# Side-chain swaps in a minibinder against Cas2

The target was the bacterial CRISPR-associated endoribonuclease Cas2. Its binding site was a face of β-strands with adjoining loops and helical segments, presenting a mix of aliphatic, aromatic and charged side chains.

Target sequence: MYVIVVYDAAPKRGVKLMKFLRQHLNWVQNSVFEGELTESGFENLKHGIKDIINDKKDSVIYYRFDSQNYHDRGIIGVEKNEIDSFI

Starting binder, a helical design of 91 residues: MSKEQTQEIRDMLRELLNDFDREVNENPVVRAQKGKKKYQKFASAMSVVLAFGIKAYASGLTSKTKEQTLASLKQKIKEGVALYEKYAKEN

This is the structural model for those sequences.
């Protein structure tokens, strides 16, 4: 499956998250990663993200691009904050 | 998904994020905000909007062509940067 991952995390956790994500995905720009993963690879990715972030402060959003049009997006941590209202 | 579809999505993502970076850098007020916490939240939120738009296109949820989708999302970039500029001037 192809995935896009976007995150917003505090600086120290953001550096840890960037280092973890680049082991599995391609960095594009800012806090955006993309790449192809197996289902087990994606589950391992989610587990590693949960181990790094503060789920009350940080936000990781993923978009799955698979042949079936379900589970197209998910969130780990907090939902998008008020800044999304500008768009 | 085929390798061709995956590459199309990857190319769209990179084109849109490059356009976003260009719009920010050409706006002195917004460019001066880079590195601030509020800017990083804005950039993350914009990236989410772009990824969602690509997902909708790739999923066949729209009748728009690739070029129409890119143009629409580039317009959202311009609108988002303008809104963030207004926020930055007020705060």
């Amino acid at each position: 499956m192809y995935v896009i991952v976007v995150y917003d995390a505090a600086p120290k956790r953001g550096v840890k998250l960037m280092k973890f994500l680049r082991q599995h995905l391609n960095w594009v720009q800012n806090s955006v990663f993309e790449g192809e993963l197996t289902e087990s690879g994606f589950e391992n990715l989610k587990h590693g993200i949960k181990d790094i972030i503060n789920d009350k402060k940080d936000s990781v959003i993923y978009y799955r691009f698979d042949s079936q049009n379900y589970h197209d997006r998910g969130i780990i941590g907090v939902e998008k904050n008020e800044i999304d209202s500008f768009i | 998904m085929s390798k061709e579809q995956t590459q199309e999505i990857r190319d769209m993502l990179r084109e849109l994020l490059n356009d976003f970076d260009r719009e920010v850098n050409e706006n002195p007020v917004v460019r001066a905000q880079k590195g601030k916490k509020k800017y990083q939240k804005f950039a993350s939120a914009m990236s989410v909007v772009l990824a969602f738009g690509i997902k909708a296109y790739a999923s066949g949820l729209t009748s728009k062509t690739k070029e129409q989708t890119l143009a629409s999302l580039k317009q959202k970039i311009k609108e988002g940067v303008a809104l963030y500029e207004k926020y930055a001037k007020e705060n």

None of these binders was made or assayed; structures and binding effects alike are predictions.

In the starting model, binder helix 1 lay across the target's Tyr2, Val28, Val32 and Glu34. Helix 3 ran from target Asp8 past Val6 to Tyr63 and Phe65, and helix 4 reached target Phe86. Each variant was built on the best design so far, called the parent, and compared with it.

## Variant 1: R10N

With R10N, the binder was predicted to bind the target far less readily. In the parent, Arg10 on helix 1 rested against target Tyr2 and formed a salt bridge with target Glu34. The variant could not be placed reliably on the target. Asparagine is short and neutral, so it probably supplied neither the reach nor the charge for that pairing. The starting design remained the parent.

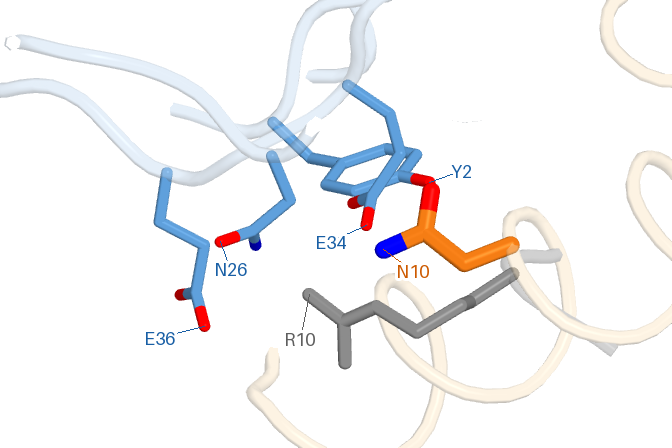
R10N laid onto the parent's pose, with the old side chain gray, the new one orange, and target Tyr2, Asn26, Glu34 and Glu36 blue. Throughout, dashed lines are the polar contacts of just the one model drawn; the text goes by what most predictions agree on, which may be fewer bonds.

## Variant 2: S59H

S59H appeared to impair modelled binding severely. The binder's Ser59, on helix 3, only grazed target Asn69, yet the histidine variant had no dependable bound arrangement. So faint a contact did not explain the loss, although an imidazole ring may have needed more room than this spot offered. Serine was retained.

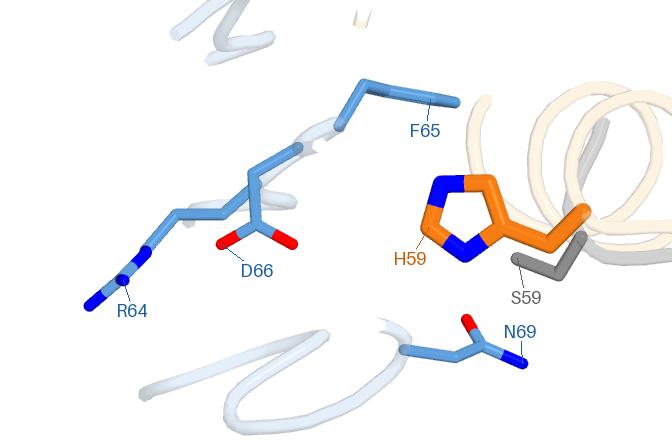
S59H laid onto the parent's pose, near target Arg64, Phe65, Asp66 and Asn69.

## Variant 3: K55F

Note on K55F: predicted binding went up sharply. Lys55 on binder helix 3 had lain against target Tyr63, Phe65 and Asp72 and hydrogen-bonded to the backbone of target Arg64. Phenylalanine gave up that bond but kept the packing and extended it to target His71 and Arg73.

Elsewhere, binder Met1 gained contact with target Asp66 and His71, and binder Phe52 with target Arg73, while binder Ile54 left target Phe65. A flat, nonpolar ring plausibly filled this aromatic patch better than a flexible, charged chain. This variant became the parent.

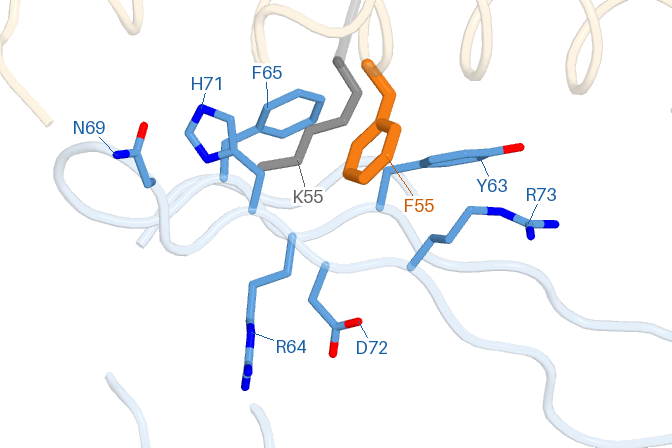
K55F among target Tyr63, Arg64, Phe65, Asn69, His71, Asp72 and Arg73.

## Variant 4: A43K/A58V

When the binder carried A43K/A58V, its computed affinity fell steeply. Both swaps were on helix 3. Binder Ala43 had only brushed target Asn30, whereas Lys43 leaned on target Gln29 and hydrogen-bonded to it through its own backbone. Binder Ala58 had sat against target Phe65, its backbone bonded to target His71, but Val58 held no lasting contact.

The whole binder shifted, and its Met1 moved from target Phe65, Asp66 and His71 to Tyr2 and Glu36. A branched valine may have been too bulky for the close approach at position 58, but the pair did not separate the effects. Neither swap was kept.

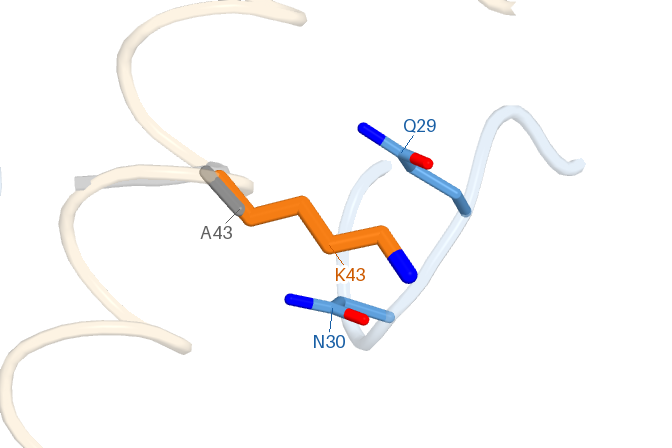
A43K beside target Gln29 and Asn30, with the old binder laid onto the new pose.

## Variant 5: A58N

A58N was a large loss for predicted binding. The snug contact of binder Ala58 with target Phe65 and His71 gave way to a complex too uncertain to interpret. This time the swap stood alone, so position 58 itself was sensitive. Asparagine is larger, more polar and less favorable in a helix than alanine, and any of these could have contributed. The parent was unchanged.

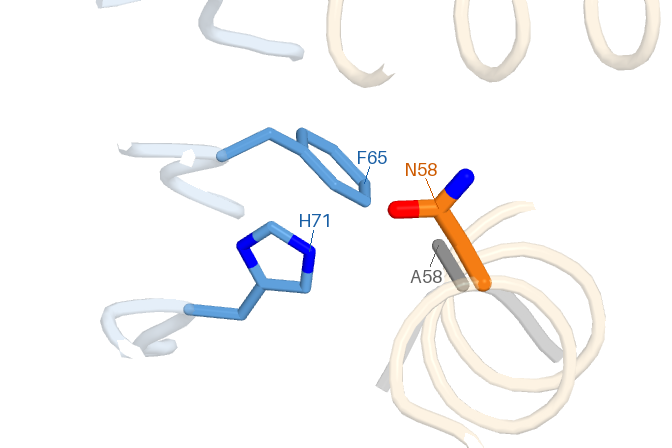
A58N laid onto the parent's pose, next to target Phe65 and His71.

## Variant 6: F55R

Relative to the parent, F55R was expected to be highly detrimental to binding. It removed the binder's ring from the patch around target Tyr63, Phe65 and His71, and no trustworthy pose emerged. Arginine could in principle pair with target Asp72, but would also bring positive charge near target Arg73. Both lysine and arginine ranked far below phenylalanine, suggesting that this patch favored nonpolar packing. Phe55 stayed in the binder.

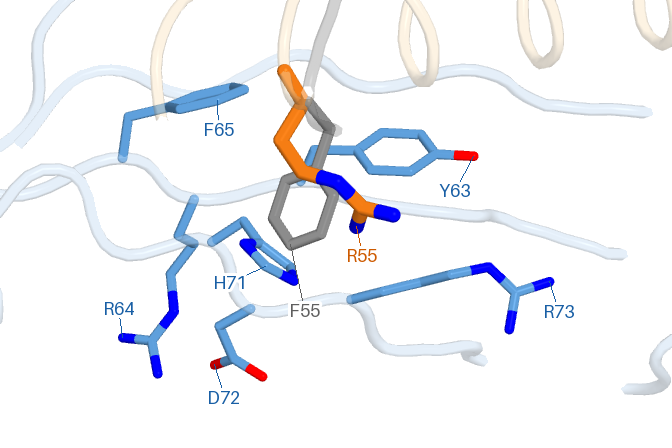
F55R with target Tyr63, Arg64, Phe65, His71, Asp72 and Arg73.

## Variant 7: R10K/L83V

Given R10K/L83V, the modelled binder bound less readily. Its Lys10 kept the positive charge but only skimmed target Tyr2 and Glu34, losing the salt bridge. On helix 4, Val83 still met target Phe86 as leucine had, and binder Met1 gained a backbone-to-backbone hydrogen bond with target Asp66.

The contacts pointed toward position 10, where arginine's broad guanidinium group may have served better than a simple amine, though a cost from L83V could not be excluded. Both swaps were dropped.

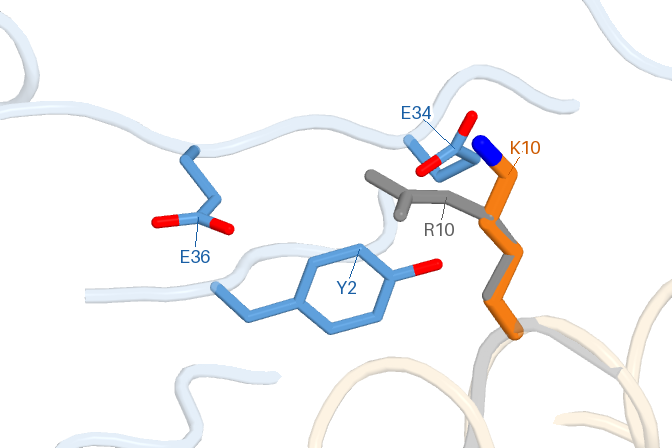
R10K facing target Tyr2, Glu34 and Glu36.

## Variant 8: R10L/A58Q

R10L/A58Q appeared to weaken computed binding greatly, and the binder's placement became uncertain. Leucine could not replace the salt bridge from binder Arg10 to target Glu34, and glutamine put a long polar chain where binder Ala58 had fitted against target Phe65. Both positions had already been sensitive to single swaps, so either change might have been enough. The parent stood.

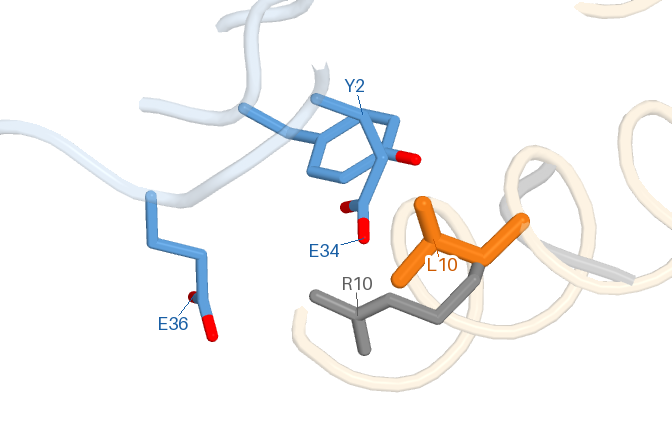
R10L laid onto the parent's pose, near target Tyr2, Glu34 and Glu36.

## Variant 9: L17T

Note on L17T: predicted binding went down. Leu17 on binder helix 1 had covered target Val28, Gln29 and Val32. Threonine stayed against Val28 and Gln29 and added a backbone hydrogen bond to the latter, but no longer reached Val32. The lost contact was one possible cause; another was threonine's β-branched shape, which tends to sit poorly in helices. The swap was not carried forward.

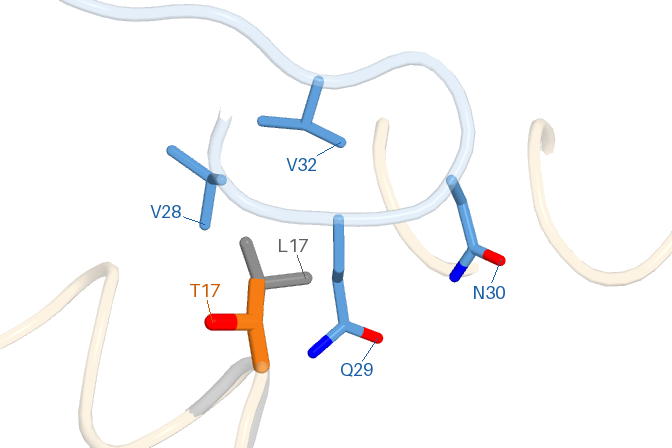
L17T alongside target Val28, Gln29, Asn30 and Val32.

## Variant 10: K37R/K41H

Once the binder carried K37R/K41H, its predicted affinity rose. On helix 3, Lys37 had made no persistent contact, while Lys41 formed a salt bridge with target Asp8. Arg37 took over that bridge and hydrogen-bonded to the backbone of target Ala9, although it came near the like charge of target Lys80. Binder His41 touched and hydrogen-bonded to target Asp8, and binder Ser44 settled against the same residue.

The richer polar network around the aspartate probably accounted for the gain, but neither swap was examined alone. Both entered the parent.

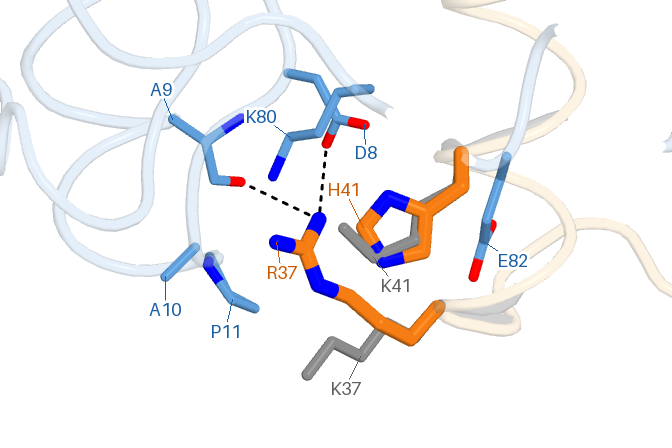
K37R/K41H with target Asp8, Ala9, Ala10, Pro11, Lys80 and Glu82.

## Variant 11: L17N

L17N was binding-neutral in the prediction. Binder Asn17 lost leucine's contact with target Val32, stayed against target Val28 and Gln29, and hydrogen-bonded to Gln29 through both backbone and side chain. The backbone bond from binder Val48 to target Tyr63 disappeared.

Since asparagine also gave up target Val32, that loss alone seemed a poor explanation for the threonine result, though the parents differed. Leucine was kept.

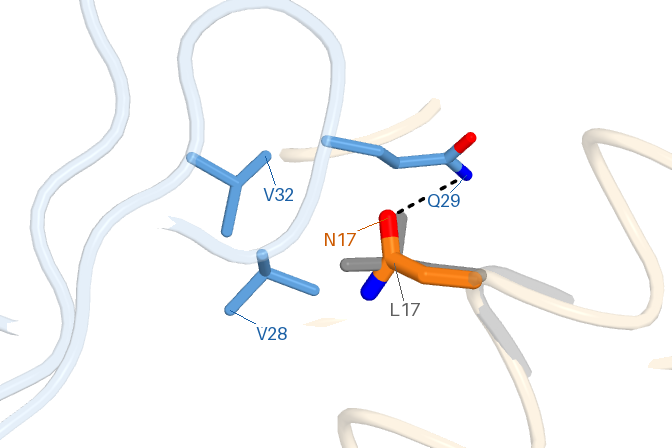
L17N against target Val28, Gln29 and Val32.

## Variant 12: F52D

F52D was predicted to benefit binding relative to the parent. Phe52 on binder helix 3 had rested on target Tyr63 and Arg73. Aspartate still touched the tyrosine, added a hydrogen bond to it and formed a salt bridge with the arginine. Binder Met46 also gained contact with target Ile83.

A carboxylate apparently suited the polar ends of these target side chains better than a ring did, even though a ring was favored one helical turn away at binder position 55. This variant became the parent.

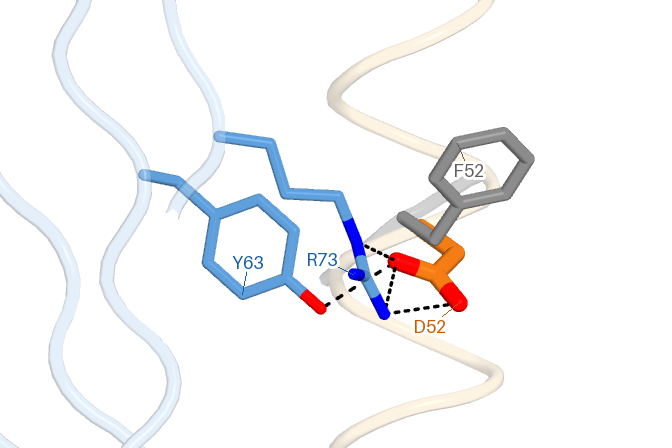
F52D beside target Tyr63 and Arg73.

## Variant 13: F42A

With F42A, the binder was predicted to bind about as before. Its Phe42, on helix 3, had contacted target Phe86, and alanine still did. Binder Ala45 lost contact with target Asn81, as did binder Met46 with target Ile83, while binder Arg37 was no longer close to target Lys80. The ring seemed dispensable, or reduced repulsion may have offset the lost packing. The parent was retained.

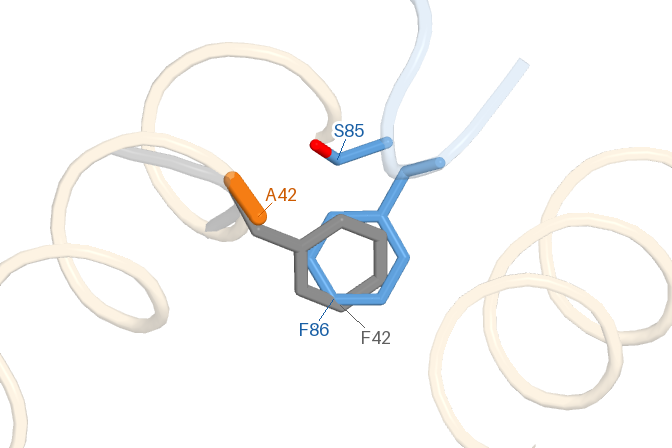
F42A near target Ser85 and Phe86.

## Variant 14: L17G

L17G appeared to have essentially no effect on modelled binding. Binder Gly17 kept only a glancing contact with target Gln29, while binder Leu13 picked up target Val28, perhaps compensating.

With glycine and asparagine both tolerated, hydrophobic bulk at position 17 looked unnecessary. Glycine is also a poor helix former, so helix preference alone did not account for the threonine result, which the contacts left unexplained. The parent kept Leu17.

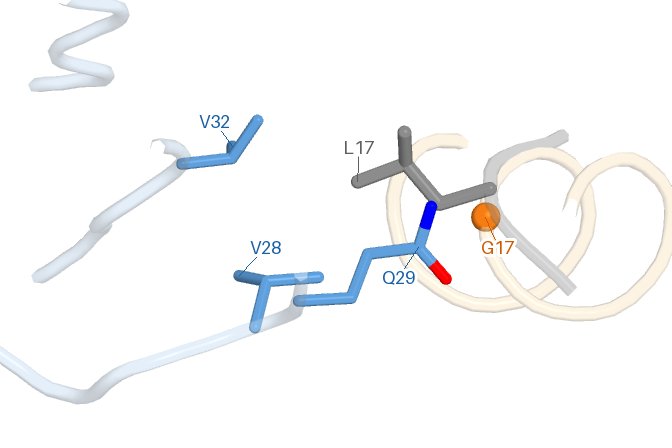
L17G opposite target Val28, Gln29 and Val32.

## Variant 15: Y84A

Note on Y84A: computed binding stayed about level. Tyr84 on binder helix 4 had leaned on target Phe86, which alanine scarcely reached, and binder Ala45 lost contact with target Asn81. Together with F42A, this suggested that neither binder ring near target Phe86 was individually essential. The swap was not adopted.

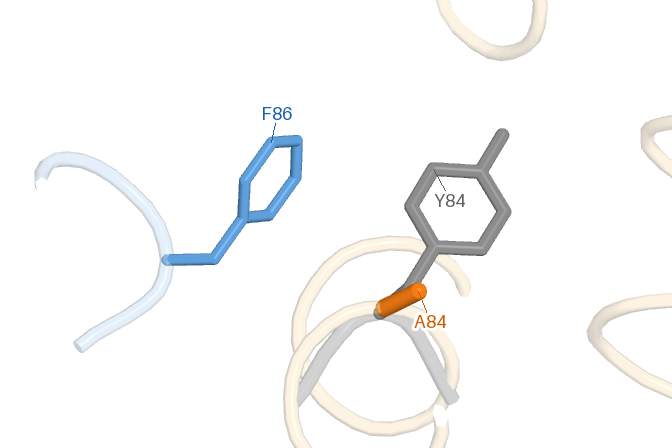
Y84A next to target Phe86.

## Variant 16: L13W/A58M

When the binder carried L13W/A58M, its expected affinity fell sharply. Leu13 on helix 1 had fitted against target Ile4, Val32 and Glu34. Tryptophan no longer touched the glutamate, and neighboring binder Arg14 lost its salt bridge to it. Binder Met58 preserved alanine's contacts with target Phe65 and His71. Farther off, binder His41 gained packing against target Asp8, while binder Arg37 and Ala45 drew away from target Lys80 and Asn81, respectively.

The bulky indole may have disturbed the charge pairing at target Glu34, but every earlier variant enlarging binder position 58 had also fared badly. The cause stayed unresolved, and both swaps were discarded.

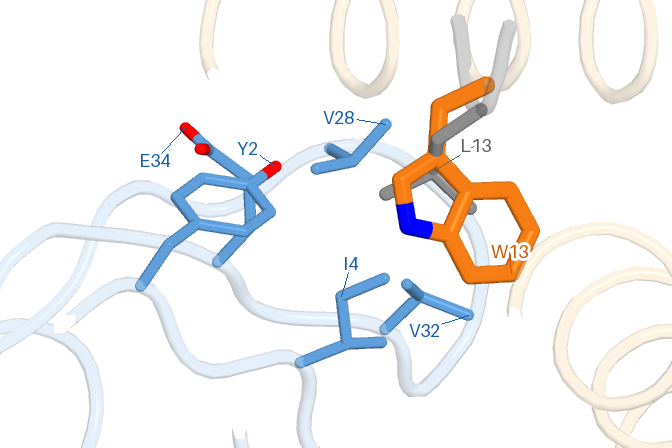
L13W among target Tyr2, Ile4, Val28, Val32 and Glu34.

## Variant 17: A45N

A45N was roughly neutral for predicted binding. Ala45 on binder helix 3 had touched target Asn81 and Ile83, whereas asparagine met target Phe86. Binder Met46 and Leu83 also gained contact with that ring, while binder Met46 and Val49 left target Ile83 and binder Val48 left target Asn81. This edge of the interface seemed able to trade one set of contacts for another. The parent was unchanged.

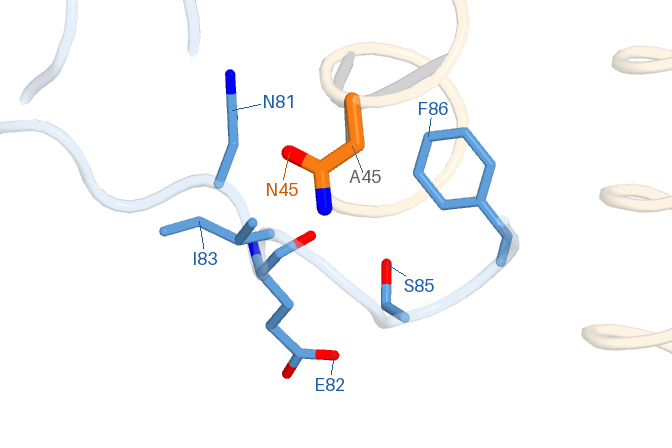
A45N with target Asn81, Glu82, Ile83, Ser85 and Phe86.

## The design with K37R/K41H/F52D/K55F

The best design was variant 12, carrying K37R/K41H/F52D/K55F, all on helix 3. It ranked far above the start in predicted binding, and its interface was modelled with confidence.

Final sequence: MSKEQTQEIRDMLRELLNDFDREVNENPVVRAQKGKRKYQHFASAMSVVLADGIFAYASGLTSKTKEQTLASLKQKIKEGVALYEKYAKEN

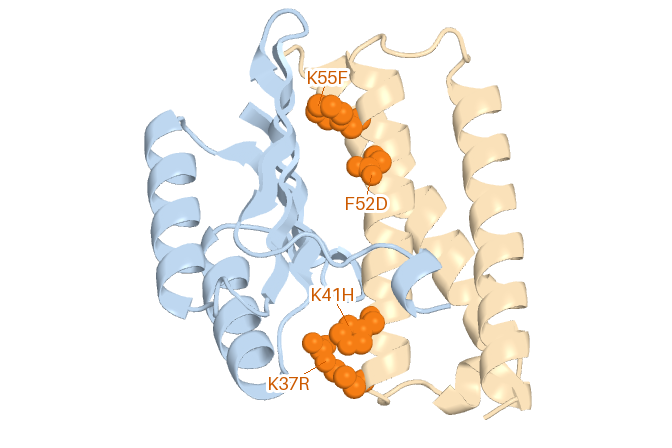
The whole final complex, with Cas2 pale blue, the binder pale orange and the K37R/K41H/F52D/K55F side chains as orange spheres.

## What Cas2 wants from a binder

On helix 3, the predictions favored phenylalanine at position 55 against target Tyr63, Phe65 and His71, and aspartate at 52 to engage target Tyr63 and Arg73. They also favored binder Arg37 and His41 together around target Asp8, and the small Ala58 and Ser59 at the other end of that helix.

On helix 1, they favored arginine at position 10, spanning target Tyr2 and Glu34. Binder Leu13 and Arg14 contacted the same area, though neither was varied alone. Binder positions 42, 45 and 84 each tolerated the swap tried, and position 17 accepted asparagine or glycine, all without a predicted gain.

The predictions argued against replacing the binder's Arg10, placing a positive charge at 55, enlarging 58, or using histidine at 59 or threonine at 17. Tryptophan at 13 and lysine at 43 remained suspect, having appeared only in paired swaps that also altered position 58.